Biochemist: The target is coenzyme PQQ synthesis protein D (PqqD) from Streptomyces.

Target sequence: MAAPHPFGPEAVPRRSMSARMRKFRGKLIVANGPHAVELDEIGTFVFKRVDGQATVQGIAEQLAAEYDVSVQVAAEDIGELLADLAGSGVVEATAP

Starting nanobody, numbered sequentially: EVQLVESGGGVVQPGGSLRLSCVASRIIDPFFTMAWYRQTPGNQRDWLATIFALGFTTYADSVKGRFTVSRDNAKNTVYLQMNSLRPEDTALYYCRDKKNGYWGQGTLVTVSS

Here is the predicted structure of the unmutated complex.
């Protein structure tokens, strides 16, 4: 099975205090120290909604409506994206 | 069990291009998250790019604009198109099934004049 991560449907992601972002050639680049990640259109859509208030499920519902895709698949992908960004120190899950 | 086999590596001059392939031994659900990494001797594997089940992608800053990841689900294959290659891109390149944690064996890319 895939490694577990804290970004299930009920999780509320937030941006790390030390994360930085900027636009480059129309794409969003998010970074913490030496680790920078370029996000495409969908990744940018998701990251812009990471605000410490929206749940993964809520972001997934918006993504699914915008792009006409399964909410379940969107939630799984969002969770994986956020886990990767957390590994780079860019986002974190809100502790219970 | 899934086996991942990378191919397409070789020797190329600076400024050149290569396309790497990663073929899975079993049909992969088109929603699998797949990623590319590379490794130089004595160092950890560096993440390069990820393609998600919905098809969107993320890239490490070091390869942005030069590398493109894509997928052909009918062929159970993920590709890494590498353009504008530099000597510092010399490494062993791996694909990974991020969902299930499997790694390929690696394919060597050498960029040398």
């Amino acid at each position: 099975m895939a490694a577990p991560h804290p970004f299930g449907p009920e999780a509320v992601p937030r941006r790390s205090m030390s994360a930085r972002m900027r636009k480059f050639r129309g794409k969003l680049i998010v970074a913490n120290g030496p680790h920078a990640v370029e996000l495409d259109e969908i990744g940018t859509f998701v990251f812009k909604r990471v605000d410490g208030q929206a749940t993964v499920q809520g972001i997934a519902e918006q993504l699914a409506a915008e792009y006409d895709v399964s909410v379940q698949v969107a939630a799984e992908d969002i969770g994986e994206l956020l886990a990767d960004l957390a590994g780079s120190g860019v986002v974190e899950a809100t502790a219970p | 069990e899934v086996q991942l086999v990378e191919s397409g590596g070789g020797v190329v001059q600076p400024g050149g291009s290569l396309r790497l392939s990663c073929v899975a031994s079993r049909i992969i659900d088109p929603f699998f998250t797949m990623a590319w990494y590379r490794q130089t001797p004595g160092n950890q594997r560096d993440w390069l790019a990820t393609i998600f089940a919905l098809g969107f992608t993320t890239y490490a800053d070091s390869v942005k604009g030069r590398f493109t990841v894509s997928r052909d689900n009918a062929k159970n294959t993920v590709y890494l198109q590498m353009n504008s290659l530099r000597p510092e891109d010399t490494a062993l390149y791996y694909c990974r099934d991020k969902k299930n944690g499997y790694w390929g064996q690696g394919t060597l890319v050498t960029v040398s004049s």

Structural biologist: All the structures and outcomes here are computed, not measured.

Biochemist: What does Asn100Thr do in the nanobody's CDR3?

Structural biologist: Predicted affinity is essentially unchanged. Asparagine only grazes target Met1, and threonine finds no lasting partner. The binder's Lys99 loses its backbone hydrogen bond to target Ala2, at little apparent cost.

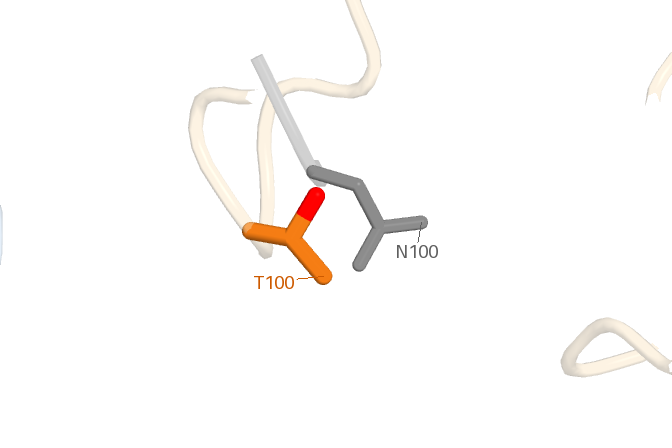
Asn100Thr, with no target residue near enough to draw; close-ups show old side chains in gray, new ones in orange and target residues in blue. The close-ups each come from a single predicted structure, whose polar contacts are dashed; the text goes by what most predictions agree on, which may be fewer bonds.

Biochemist: And Thr57Asp, in CDR2?

Structural biologist: It comes out far behind in the prediction, with no reliable binding mode. Threonine hydrogen-bonds to target Asp40 through both backbone and side chain. Aspartate probably brings a repelling negative charge to that spot.

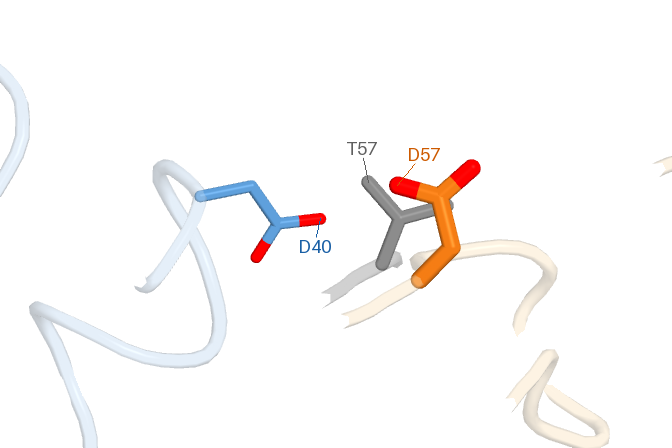
Thr57Asp beside target Asp40.

Biochemist: What about Lys98Arg, in CDR3?

Structural biologist: The prediction is about level. Lysine forms a salt bridge with target Asp84, while arginine's broader head also reaches Glu80. Binder Thr50 gains a hydrogen bond to target Asp84, but binder Lys99 loses its bond to target Ala2. We keep lysine.

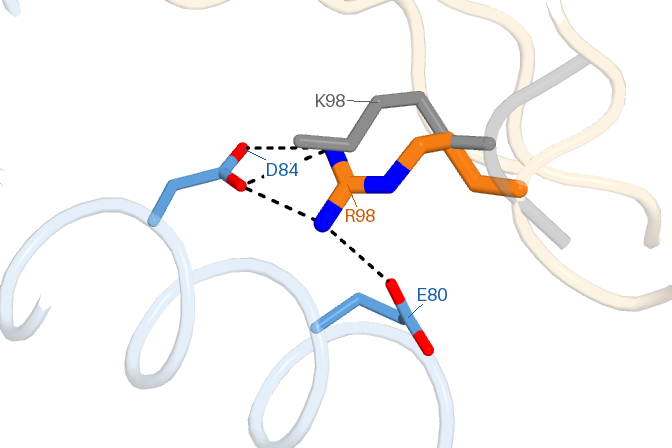
Lys98Arg with target Glu80 and Asp84.

Biochemist: How does Leu54Arg+Thr58Arg fare in CDR2?

Structural biologist: The pair is predicted to destabilize the complex severely, leaving its arrangement uncertain. Leucine lies against target Val69, Val73, Ala74 and Asp77, and threonine against Val37. Long, charged side chains may suit these largely nonpolar spots poorly, but either replacement could be responsible.

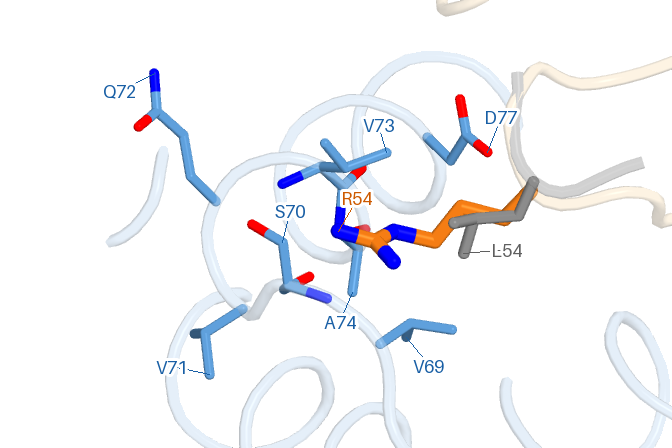
Leu54Arg, with the variant laid onto the earlier pose, near target Val69, Val73, Ala74 and Asp77.

Biochemist: What happens with Phe52Thr, also in CDR2?

Structural biologist: Predicted affinity is much lower, and the nanobody has no dependable placement. The ring rests against Asp77, Glu80 and Leu81 on a target helix. Threonine is probably too short to cover that surface.

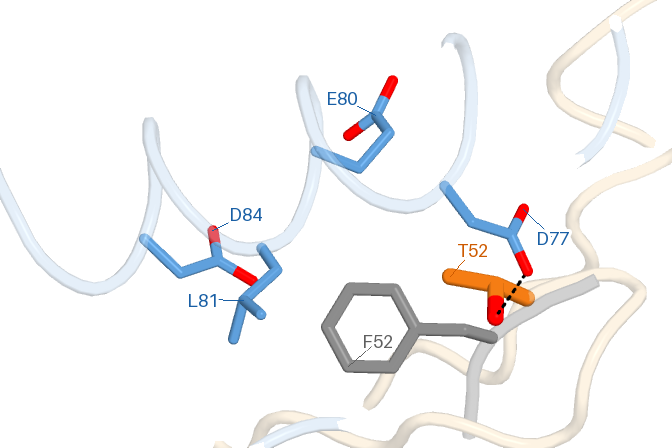
Phe52Thr with target Asp77, Glu80, Leu81 and Asp84.

Biochemist: And Lys99Leu, in CDR3?

Structural biologist: This candidate comes out behind in the prediction, with its position in doubt. Lysine makes a salt bridge with target Glu76 and a backbone hydrogen bond with Ala2. Leucine cannot pair with a charge, which may explain the drop.

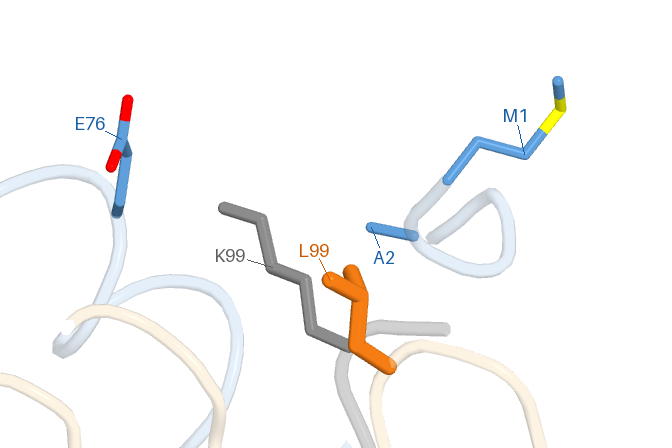
Lys99Leu near target Met1, Ala2 and Glu76.

Biochemist: What does Thr33Pro do in CDR1?

Structural biologist: It is predicted to stabilize the complex, and it enters the working design. Threonine only brushes target Asp77 and Glu80, whereas proline settles against Glu80. Its ring may also steady the loop by restricting the backbone.

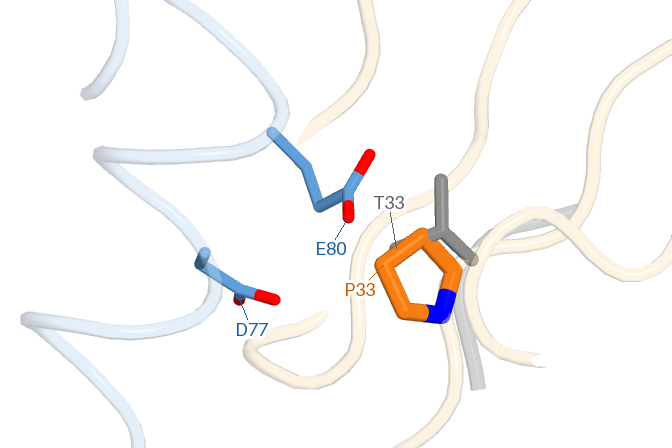
Thr33Pro with target Asp77 and Glu80.

Biochemist: How about Phe52Met+Phe56Trp, in CDR2?

Structural biologist: Predicted affinity is far lower, with no convincing complex. Both original rings touch target Asp77 and Leu81, and the one at 56 also meets Ile42 and Gly43. Methionine gives up a flat face and tryptophan may crowd its site, but their effects cannot be separated.

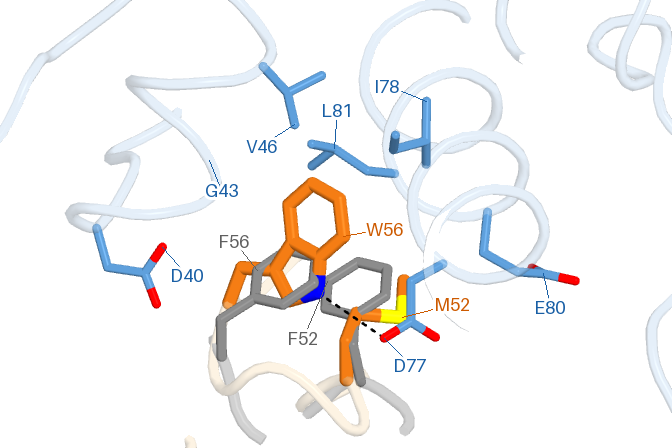
Phe52Met+Phe56Trp near target Gly43, Asp77, Glu80 and Leu81.

Biochemist: And Phe56Val+Thr57His?

Structural biologist: These fall far behind in the prediction, and the docking becomes unreliable. Valine probably cannot span target Ile42 to Leu81 as the ring does, while bulky histidine might disturb the backbone hydrogen bond to target Asp40. Either could account for the loss.

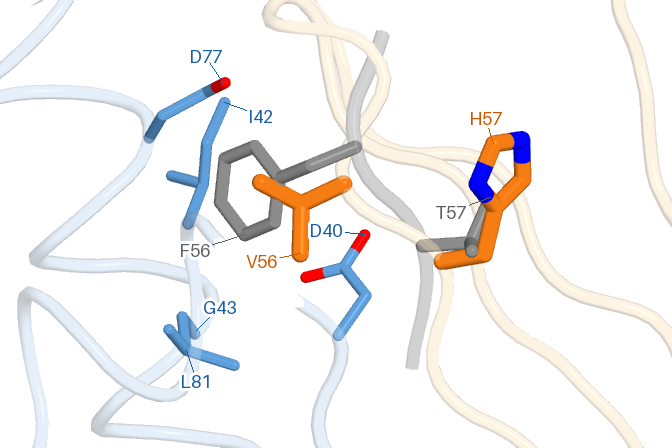
Phe56Val+Thr57His near target Asp40, Ile42, Asp77 and Leu81.

Biochemist: What does Phe52Gln give?

Structural biologist: Much lower predicted affinity, without a trustworthy structure. Glutamine reaches farther than threonine and can hydrogen-bond, but it is flexible and polar. That seems a poor substitute for a ring against target Asp77, Glu80 and Leu81.

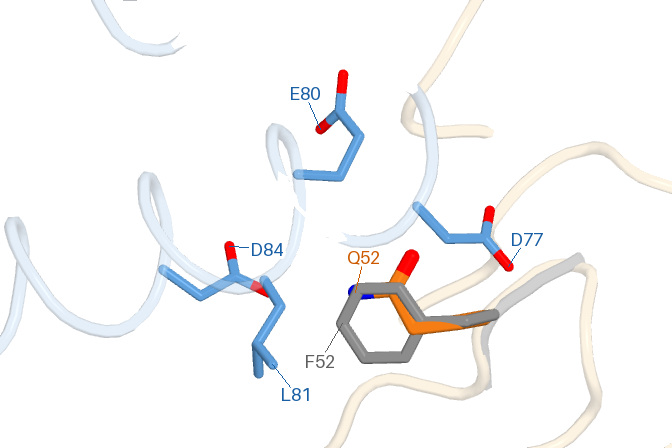
Phe52Gln with target Asp77, Glu80, Leu81 and Asp84.

Biochemist: And Phe52Ser?

Structural biologist: Serine is predicted to destabilize the complex greatly, and no clear orientation emerges. So small a side chain would presumably leave most of the ring's footprint on the target helix empty.

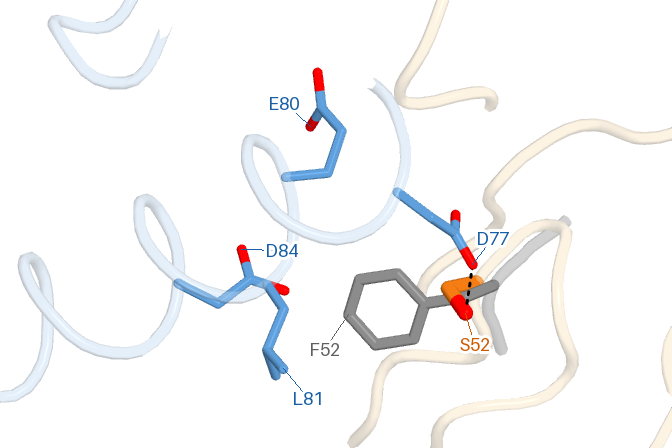
Phe52Ser with target Asp77, Glu80, Leu81 and Asp84.

Biochemist: What about Asn100Arg, in CDR3?

Structural biologist: Predicted affinity hardly moves, so the working design stands. Asparagine skims target Met1 and Ala2, and arginine skims only Met1. The added charge finds no acidic partner.

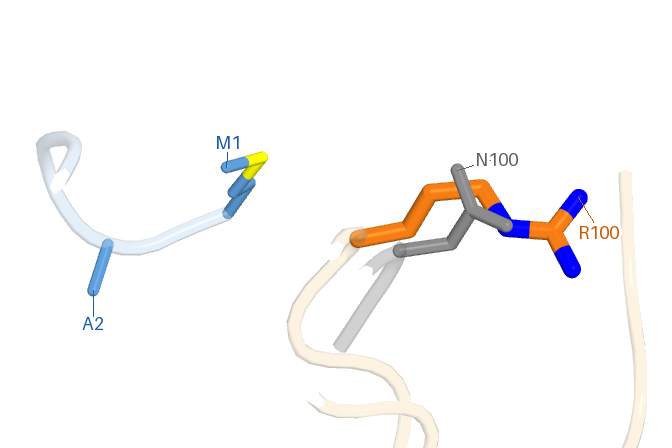
Asn100Arg near target Met1 and Ala2.

Biochemist: How does Ala53Ile+Asn100Thr do, across CDR2 and CDR3?

Structural biologist: It comes out ahead in the prediction, and both replacements are carried forward. Isoleucine keeps alanine's backbone hydrogen bond to target Asp77 and adds side-chain contact with Val73, Glu76 and Asp77. Threonine makes a backbone bond with target Ala2, and binder Lys98 now leans on target Glu80. Asn100Thr alone was neutral earlier, which hints at isoleucine, but that was before Thr33Pro, and Ala53Ile is not isolated.

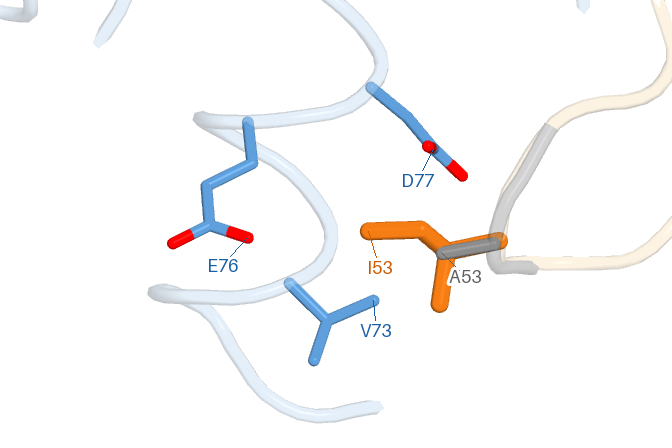
Ala53Ile with target Val73, Glu76 and Asp77.

Biochemist: And Pro30Glu, in CDR1?

Structural biologist: The prediction is a near tie, and proline stays. Neither residue keeps up any contact with the target, which fits the lack of effect.

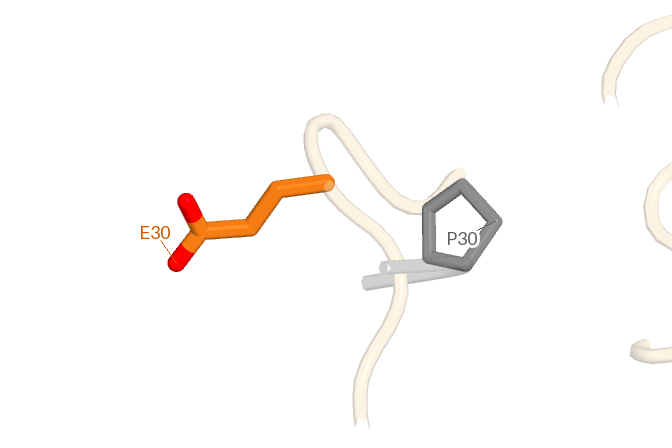
Pro30Glu, with the old binder laid onto the new pose and no target residue near enough to draw.

Biochemist: What happens with Ile53Pro?

Structural biologist: Predicted affinity is sharply lower, and the binding geometry is unresolved. Proline lacks the backbone NH that alanine and isoleucine can both offer target Asp77. It may also bend the loop and forfeit isoleucine's fit against target Val73 and Glu76.

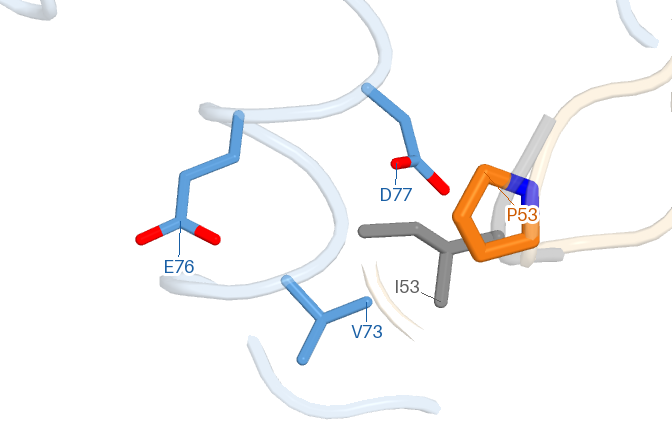
Ile53Pro with target Val73, Glu76 and Asp77.

Biochemist: And Phe56Leu?

Structural biologist: It comes out well behind in the prediction, a large drop with no credible placement. The ring touches target Asp40, Ile42, Gly43, Asp77 and Leu81. Leucine is hydrophobic too, so the site seems to need phenylalanine's size and flat shape.

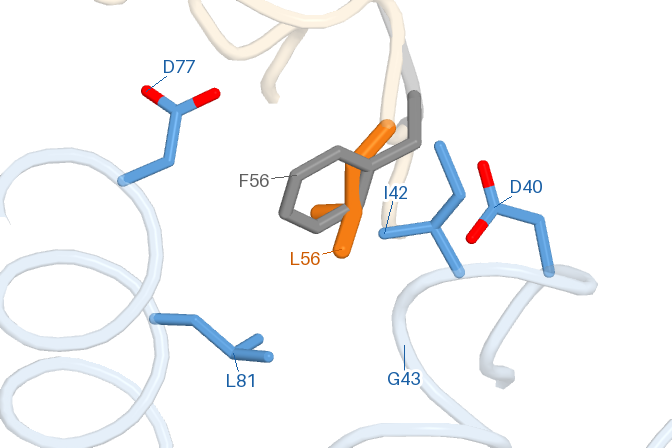
Phe56Leu with target Asp40, Ile42, Gly43, Asp77 and Leu81.

Biochemist: What does Thr58Ala do in CDR2?

Structural biologist: Predicted affinity is higher, and alanine joins the working design. Both residues lie only loosely against target Val37, Glu38, Leu39 and Leu81, and threonine's faint touch on Asp84 disappears. The binder's framework Trp47 now meets target Asp84. A smaller side chain may let the surfaces settle closer, though the contacts explain little.

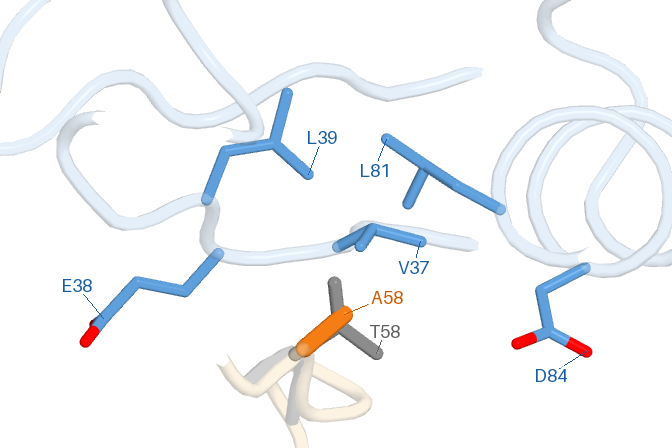
Thr58Ala near target Val37, Glu38, Leu39, Leu81 and Asp84.

Biochemist: How about Phe52Tyr?

Structural biologist: Tyrosine is predicted to stabilize the complex, so we keep it. The ring still covers target Asp77, Glu80 and Leu81, and its hydroxyl adds a hydrogen bond to Asp84, a plausible source of the gain. Binder Phe32 also picks up contact with target Glu80, and binder Lys64 with target Ile29.

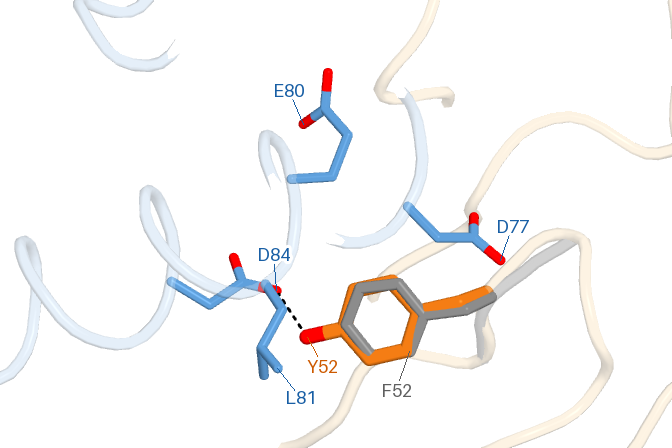
Phe52Tyr with target Asp77, Glu80, Leu81 and Asp84.

Biochemist: And Leu54Glu?

Structural biologist: It comes out behind in the prediction, so leucine stays. Glutamate retains the contacts with target Val69 and Val73 and the backbone hydrogen bond to Asp77, but binder Phe32 loses touch with target Glu80. The likely cost is a negative charge against nonpolar valines, close to an acidic helix.

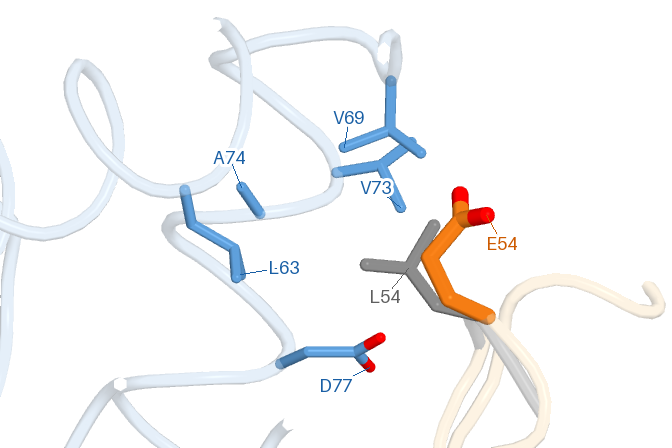
Leu54Glu near target Leu63, Val69, Val73, Ala74 and Asp77.

Biochemist: Which design is best overall?

Structural biologist: The one carrying Thr33Pro+Phe52Tyr+Ala53Ile+Thr58Ala+Asn100Thr. It comes out far ahead of the starting nanobody in the prediction, with a confidently modelled interface.

Its sequence is: EVQLVESGGGVVQPGGSLRLSCVASRIIDPFFPMAWYRQTPGNQRDWLATIYILGFTAYADSVKGRFTVSRDNAKNTVYLQMNSLRPEDTALYYCRDKKTGYWGQGTLVTVSS

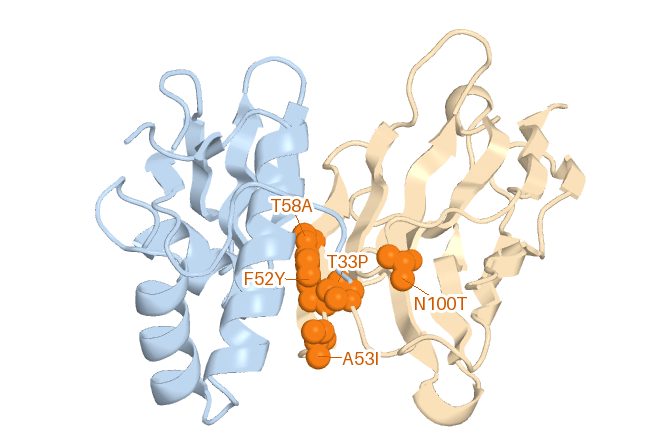
The final complex, with the target pale blue, the binder pale orange and side chains that differ from the start as orange spheres.

Biochemist: What does this target want from a binder?

Structural biologist: The predictions favor a CDR2 fitted closely to the target helix that runs through Val73 to Asp84. Binder position 52 wants an aromatic ring over target Asp77, Glu80 and Leu81, preferably tyrosine, which also bonds to Asp84. Position 56 favors phenylalanine between target Ile42 and Leu81. Nonpolar isoleucine and leucine suit 53 and 54, where their side chains meet target Val73 and their backbones bond to Asp77.

Along the target's neighboring strand and loop, binder Thr57, Tyr59 and Asp61 make backbone hydrogen bonds to target Asp40, Glu38 and Ala36, respectively, and small alanine is favored at binder position 58. Binder Pro33 rests against target Glu80, and binder Lys98 pairs with target Glu80 and Asp84. Binder positions 30 and 100 look tolerant of the replacements tried.

The predictions argue against giving up the ring at binder position 52 or 56, putting proline at 53, or placing acidic side chains at 54 or 57. They also favor lysine over leucine at 99, although that lysine's salt bridge is absent from the final model.